# Antibody Fv variants against an Oceanospirillaceae DUF2835 domain-containing protein

Target, a DUF2835 domain-containing protein: MMQRIIVDLNISSDEYLRYYQGDARTVLAYSTDGRKVRFPAGVLQRVVTRDGVRGRFAILFNQQGKFEGIERVG

Starting Fv, numbered sequentially along each chain: VH: QVQLQQSGPRLVRPSQTLSLTCAISGDSLSKFLVGSSWIRQSPSRGLEWLGRTLYFKGFYNDYAVSVKSRITVNPDTSRNQFTLQLNSVTPEDTALYYCARSSEEGGPFALAYWGQGTLVTVSS VL: QSALTQPASVSGSPGQSITISCTGTSSDDEYINSVTWYQQHPDKAPKVLLYYVTERHSGVSSRFSGSKSGNTASLTISGLQAEDQADYHCSSGLGMGTLVFGGGTKLTVL

Folding the sequences together gives this model.
Amino acid sequence: MMQRIIVDLNISSDEYLRYYQGDARTVLAYSTDGRKVRFPAGVLQRVVTRDGVRGRFAILFNQQGKFEGIERVG
Amino acid sequence: QVQLQQSGPRLVRPSQTLSLTCAISGDSLSKFLVGSSWIRQSPSRGLEWLGRTLYFKGFYNDYAVSVKSRITVNPDTSRNQFTLQLNSVTPEDTALYYCARSSEEGGPFALAYWGQGTLVTVSS
Amino acid sequence: QSALTQPASVSGSPGQSITISCTGTSSDDEYINSVTWYQQHPDKAPKVLLYYVTERHSGVSSRFSGSKSGNTASLTISGLQAEDQADYHCSSGLGMGTLVFGGGTKLTVL
Repeated sequence: MMQRIIVDLNISSDEYLRYYQGDARTVLAYSTDGRKVRFPAGVLQRVVTRDGVRGRFAILFNQQGKFEGIERVG
Repeated sequence: QVQLQQSGPRLVRPSQTLSLTCAISGDSLSKFLVGSSWIRQSPSRGLEWLGRTLYFKGFYNDYAVSVKSRITVNPDTSRNQFTLQLNSVTPEDTALYYCARSSEEGGPFALAYWGQGTLVTVSS
Repeated sequence: QSALTQPASVSGSPGQSITISCTGTSSDDEYINSVTWYQQHPDKAPKVLLYYVTERHSGVSSRFSGSKSGNTASLTISGLQAEDQADYHCSSGLGMGTLVFGGGTKLTVL
């Protein structure tokens, strides 16, 4: 069964560029219920805007803990 | 509406620099999160992405590891075009070269617009 | 060898459904979720069919659909037609900002 974890992200455009340029490859965030969530930085490009990555997102993982998707929920 | 027009020489001698130009009409080179790429195709290697310039808050370039030491992709905002420069070519660089661009639909990895292709032969 | 593996060829008869696979070989398969599918007829540039694995590009027939399971993305063509005879390529982003193509699949319509 796919696991859905809700995170709030507040990543500025300058922080996004550091991920893009390879300074960090993994995003570490905390879910709204306090769990530590680690996911690949490359997935942010699906949701990035001129203001960076800001808002509430669902991160989807399969049973093996592999990333399956990201979607904006707020 | 968006069209990509390629130009450049079709014959290049070994050790020289291969230079190709891709002119964009119907859209701006400086469009947020749109990448402008060069791809080549040969029977032996299929499609091979070479590199791109991506517009975000400026232009940021990414290159395939296989050509990273020899390639430059240059945006030219004044002419609304971008160029490929591939240095020190050998016959192994003989291929059909395409320029391509992503769009807002599909994000920066989906190449929605393609040029007509330029067959470049590297030979003495 | 490509980081994305496709079968070299597939075939089918008009009206059938066929599936073409695209399998990642990296244990860091984070970008299998960015798989894009292209159709390429002889002497033509590739044309986008699907992006982000399942999303149909504007103007593409609903006969083309995508899915994934594990580290494999799949393109399915239903109601196979003669004009579907072409080469099909998958691609995906690797790391931040780089792109790779699969080896391509020749589809023959019998």

All structures and effects on binding were computed rather than measured.

## The CDR-L1 edge

In round 1, VL I32R had no expected effect on affinity. The CDR-L1 isoleucine had made no steady contact, whereas arginine formed a salt bridge with target E68. It also lay near the positive charge of target K66, so attraction and repulsion may have cancelled.

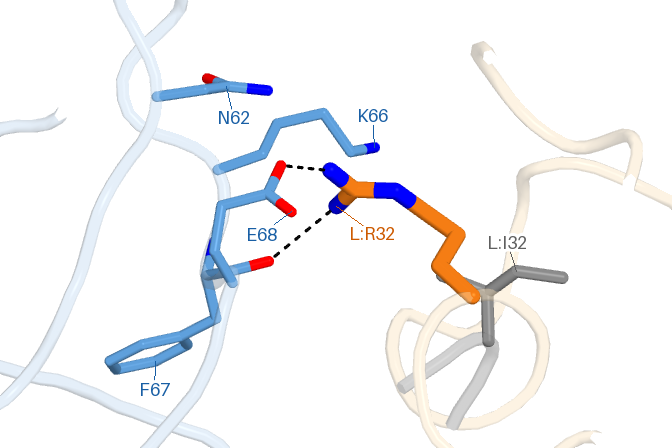
VL I32R with target N62, K66, F67 and E68, showing the old side chain in gray, the new one in orange and target residues in blue. Only one of the repeated predictions is pictured each time, with dashes for its possible hydrogen bonds; a bond that most other predictions lack is treated as absent in the text.

Once VL E30Q was introduced in round 2, the Fv was predicted to bind neither more tightly nor more weakly. Glutamine rested on target P40 as glutamate had, suggesting that this contact needed no charge. The neighbouring salt bridge between VL D29 and target K66 was lost without evident cost.

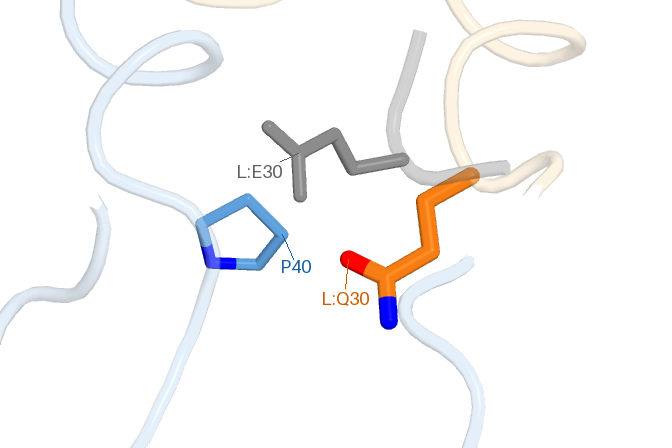
VL E30Q beside target P40.

## The VH loops around target V48

VH F56Y, applied in round 3, yielded a looser predicted binder. The CDR-H2 phenylalanine had lain against target S13, Y16, L17 and V48. An added hydroxyl may have been hard to accommodate on this largely nonpolar patch, but the variant could not be placed reliably on the target, leaving the cause uncertain.

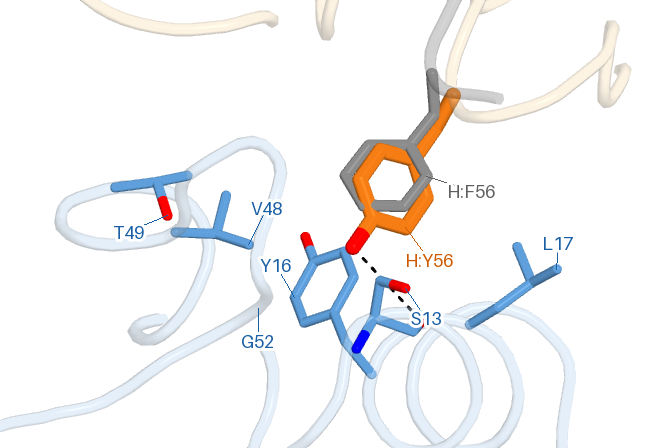
VH F56Y with target S13, Y16, L17 and V48.

Predicted affinity following VH F32D, in round 4, turned out lower. In CDR-H1, the phenylalanine had covered the target loop residues T49 and R50. Replacing a broad ring with a short, charged side chain plausibly sacrificed that packing, although no dependable model of the complex was obtained.

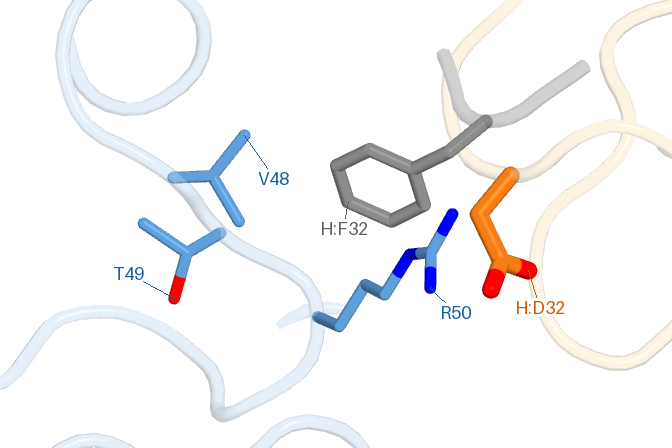
VH F32D with target V48, T49 and R50.

In round 5, VH L33N greatly improved predicted binding, and the variant became the parent sequence. The CDR-H1 leucine had packed against target V48, while asparagine only grazed target Q45 and V48. Elsewhere, VL N33 gained a backbone hydrogen bond with target R46, and VL M96 settled against target Q45. The asparagine's own contacts did not explain so large a gain; removing leucine may have let the Fv seat better as a whole.

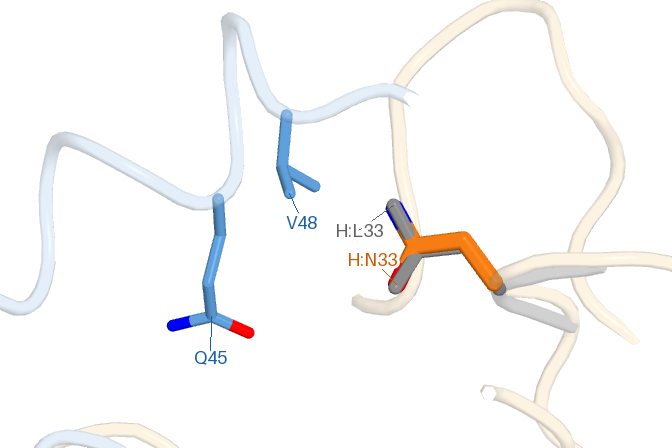
VH L33N with target Q45 and V48.

## The VL loops facing target K66 and Y20

Round 6, VL S27Y, registered no predicted change from the parent sequence. The CDR-L1 serine had only brushed target K66, and tyrosine found no lasting partner. VL E30 gained a hydrogen bond to the backbone of target G42, and VL N33 packed against target F67, without net benefit.

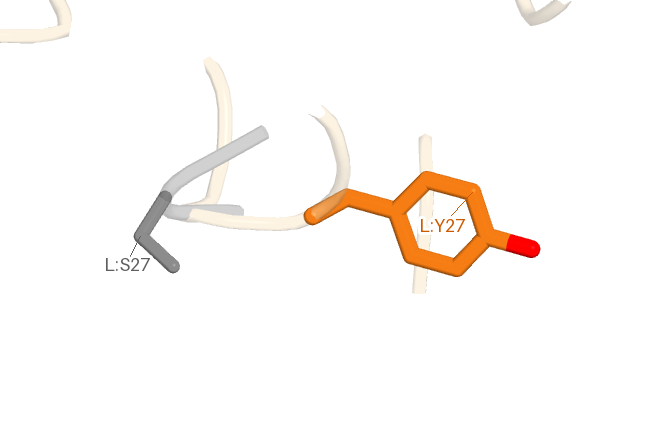
VL S27Y, with the previous binder superposed on the new pose and no target residue near enough to draw.

The computed effect of VL G97R on affinity, in round 7, was beneficial, and the edit was carried forward. Glycine in CDR-L3 had scarcely reached target Y20, whereas the long arginine side chain lay against it. VH N33 now hydrogen-bonded to the backbone of target Q45, VH P108 packed against that same residue, and VL N33 against target F67. These additions apparently outweighed the loss of the hydrogen bonds from VH R52 to target Y20 and from VL N33 to target R46.

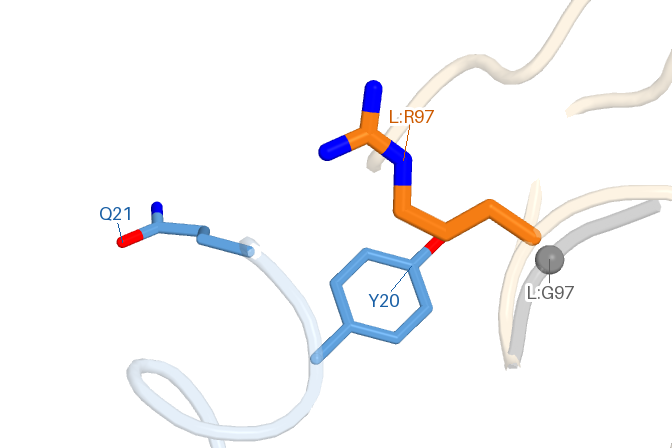
VL G97R with target Y20 and Q21.

With VL D29V introduced in round 8, the modelled Fv became neither a tighter nor a weaker binder. The CDR-L1 aspartate had packed against target K66 and formed a salt bridge with it; valine leaned on target F67 instead. The nonpolar contact may have compensated for the lost ion pair.

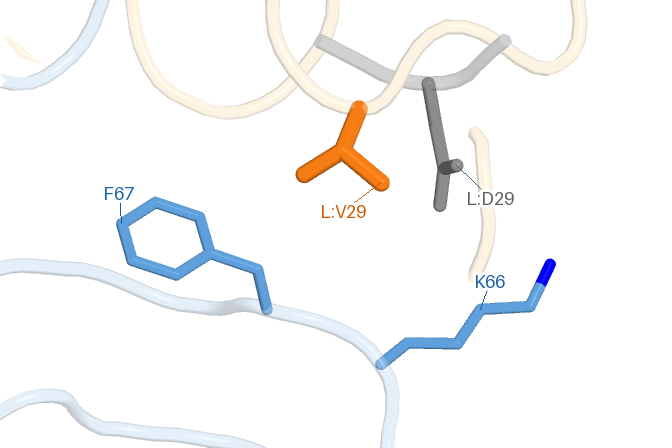
VL D29V with target K66 and F67.

Applied in round 9, VL M96F yielded a binder predicted to be equivalent to the parent sequence. Like methionine, phenylalanine at this CDR-L3 position fitted among the helical target residues Y16, Y19, Y20, A41, G42 and Q45, suggesting that either large hydrophobic side chain could fill the site. The hydrogen bond from VH R52 to target Y20 returned, and VL G95 gained a backbone hydrogen bond with target Q45. Methionine was retained.

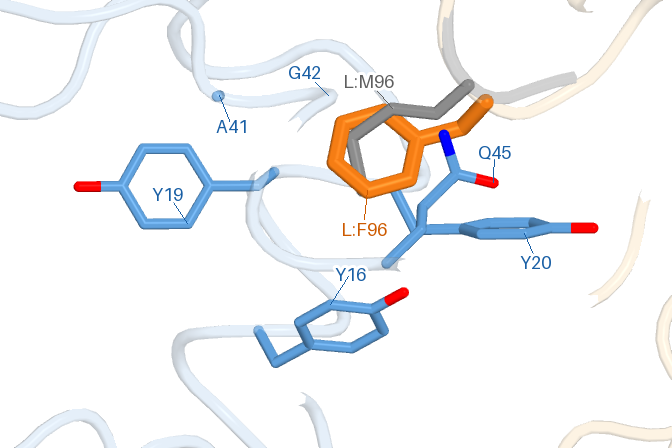
VL M96F among target Y16, Y19, Y20, A41, G42 and Q45.

## Target Q45 and the surrounding rim

In round 10, computed affinity following VH F32I was essentially unchanged. Phenylalanine had spanned target V48, T49 and R50, of which isoleucine reached only R50. However, VH N33 took up target V48, VH F56 met target T49, and VH R52 bonded to target Y20. Neighbouring residues thus seemed to make up for the smaller hydrophobic side chain.

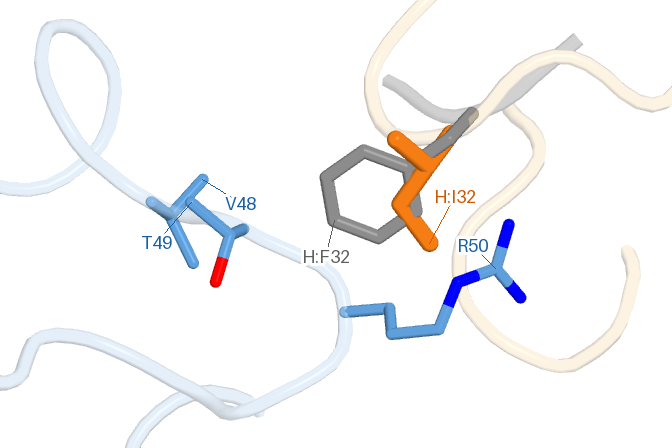
VH F32I with target V48, T49 and R50.

VL M96N weakened predicted binding in round 11. Asparagine hydrogen-bonded to the backbone of target Y19 and G42 and made a backbone hydrogen bond with target Q45, but of methionine's broad packing only the contact with target Y20 survived. The polar bonds probably failed to repay the lost hydrophobic burial and the cost of stripping water from an amide.

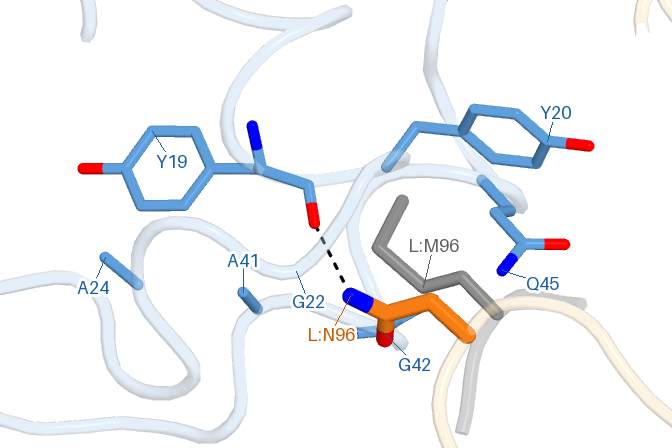
VL M96N with target Y19, Y20, A41, G42 and Q45.

Round 12, VH F109H, brought no expected change relative to the parent sequence. The CDR-H3 phenylalanine had only skimmed target Q45, and histidine hydrogen-bonded to it. VH R52 again bonded to target Y20, while VL M96 gained a backbone hydrogen bond with target Q45 and lost its packing against target A41. The new bonds may have been worth little more than those to the water they displaced.

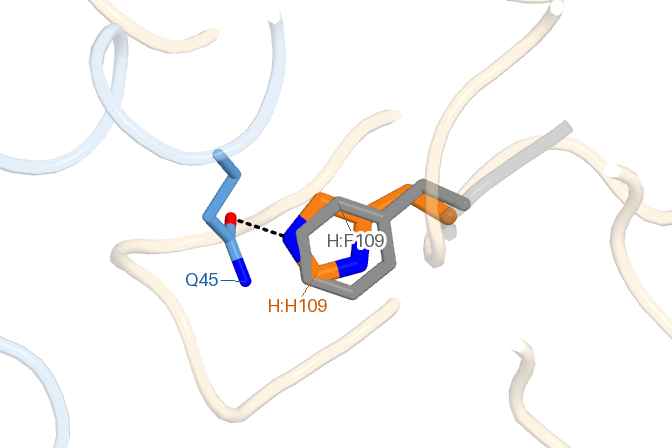
VH F109H beside target Q45.

No effect on affinity was expected from VL D28Q in round 13. Neither aspartate nor glutamine engaged the target steadily, consistent with a CDR-L1 position lying outside the binding surface.

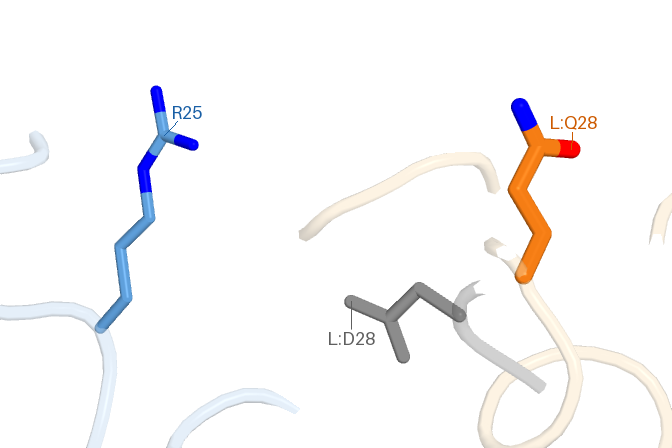
VL D28Q with target R25.

Once VH F109P was introduced in round 14, predicted binding was neither tighter nor weaker. Proline, like phenylalanine, made only glancing contact with target Q45. VL K68 gave up its salt bridge with target E68 and replaced VL N33 in hydrogen-bonding to the backbone of target F67, and VH R52 regained its bond to target Y20. An aromatic ring therefore appeared dispensable here.

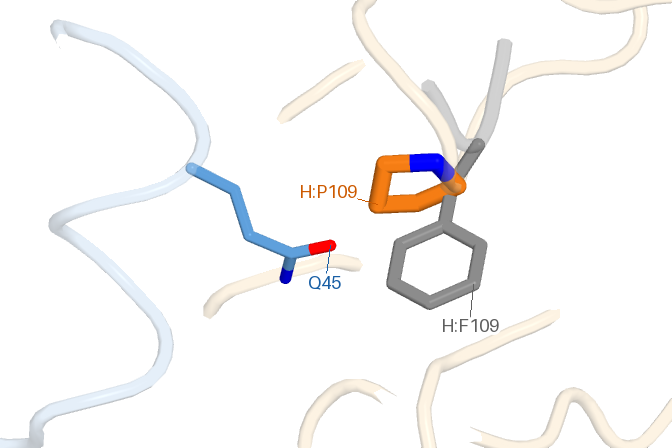
VH F109P beside target Q45.

VL M96S, applied in round 15, yielded a far looser predicted binder. Serine made a backbone hydrogen bond with target Q45 but kept none of methionine's packing. VL N33 also lost its packing against target F67, and the return of the bond from VH R52 to target Y20 did not compensate. The decline from methionine and phenylalanine through asparagine to serine suggested that filling this site with nonpolar bulk was what mattered.

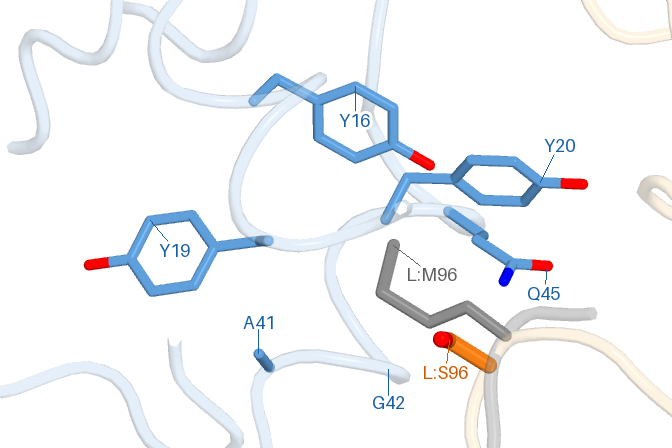
VL M96S among target Y16, Y19, Y20, A41, G42 and Q45.

## The CDR-H2 and CDR-L1 flanks

Predicted affinity following VH F56L, in round 16, turned out higher, and the edit entered the parent sequence. Leucine kept phenylalanine's contacts with target Y16 and L17, released target S13 and V48, and reached target Y20. The adjacent VH K57 traded its hydrogen bond to target S13 for packing against target S13 and L17. Given the poorer result with tyrosine, a compact aliphatic side chain may have matched this helical face better than a ring.

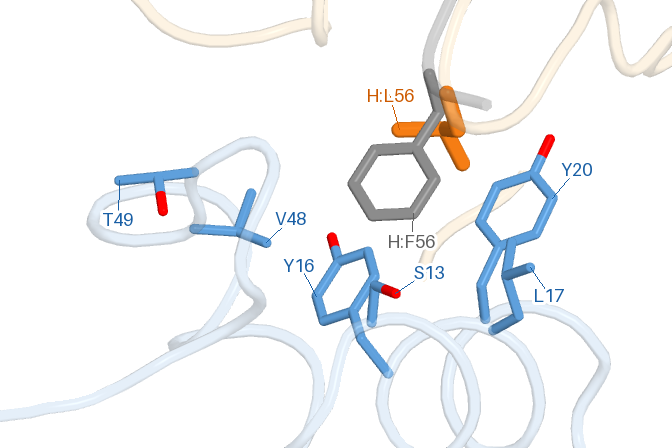
VH F56L with target S13, Y16, L17, Y20 and V48.

In round 17, VL D29E had no appreciable effect on modelled binding, and aspartate was kept. Glutamate preserved both the packing and the salt bridge with target K66, whose flexible side chain presumably accommodated the extra length.

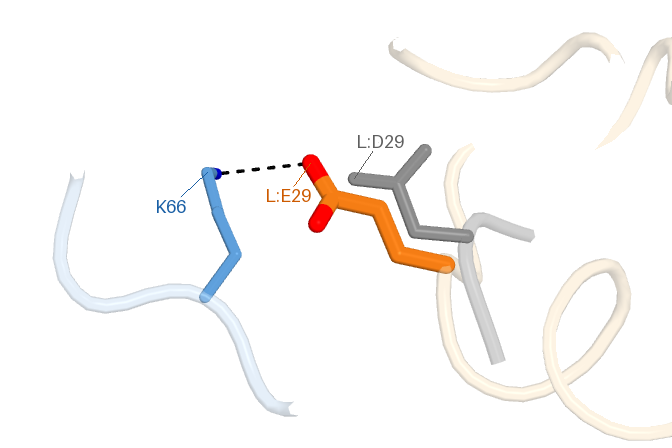
VL D29E beside target K66.

## The interface as a whole

The best design overall, VH L33N + VH F56L + VL G97R, was predicted to bind far better than the starting Fv, and its interface was modelled with confidence.

Its sequence: VH: QVQLQQSGPRLVRPSQTLSLTCAISGDSLSKFNVGSSWIRQSPSRGLEWLGRTLYLKGFYNDYAVSVKSRITVNPDTSRNQFTLQLNSVTPEDTALYYCARSSEEGGPFALAYWGQGTLVTVSS VL: QSALTQPASVSGSPGQSITISCTGTSSDDEYINSVTWYQQHPDKAPKVLLYYVTERHSGVSSRFSGSKSGNTASLTISGLQAEDQADYHCSSGLGMRTLVFGGGTKLTVL

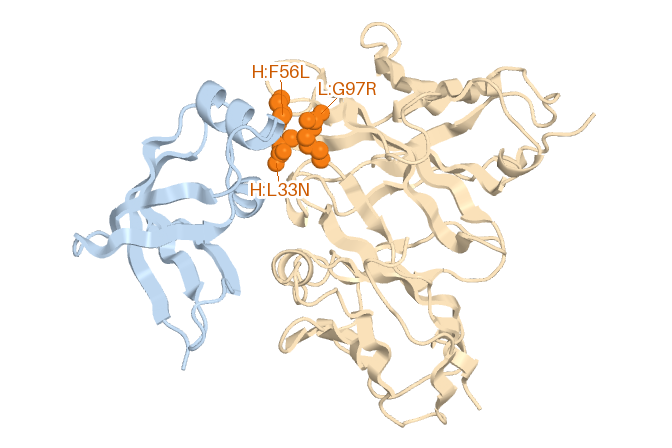
The final complex, with the target in pale blue, the binder in pale orange and the side chains that differ from the start as orange spheres.

The predictions favored close packing against the target's helices. VL position 96 called for a large hydrophobic side chain, methionine or phenylalanine, between target Y16, Y19 and Y20 and target A41, G42 and Q45. Target Y20 was a focal point, covered also by VH L54, VH L56, VH Y60 and VL R97 and hydrogen-bonded by VH D62. Around it, leucine was preferred to either aromatic residue tried at VH position 56, and arginine to glycine at VL position 97. Near the target loop from V48 to R50, the models favored asparagine over leucine at VH position 33, alongside a hydrophobic phenylalanine or isoleucine at VH position 32.

VL positions 27 to 30 and 32 and VH position 109 tolerated the edits tried, and an added salt bridge or hydrogen bond there brought no predicted gain. The choices to avoid, according to the predictions, were small polar residues at VL position 96, aspartate at VH position 32 and tyrosine at VH position 56.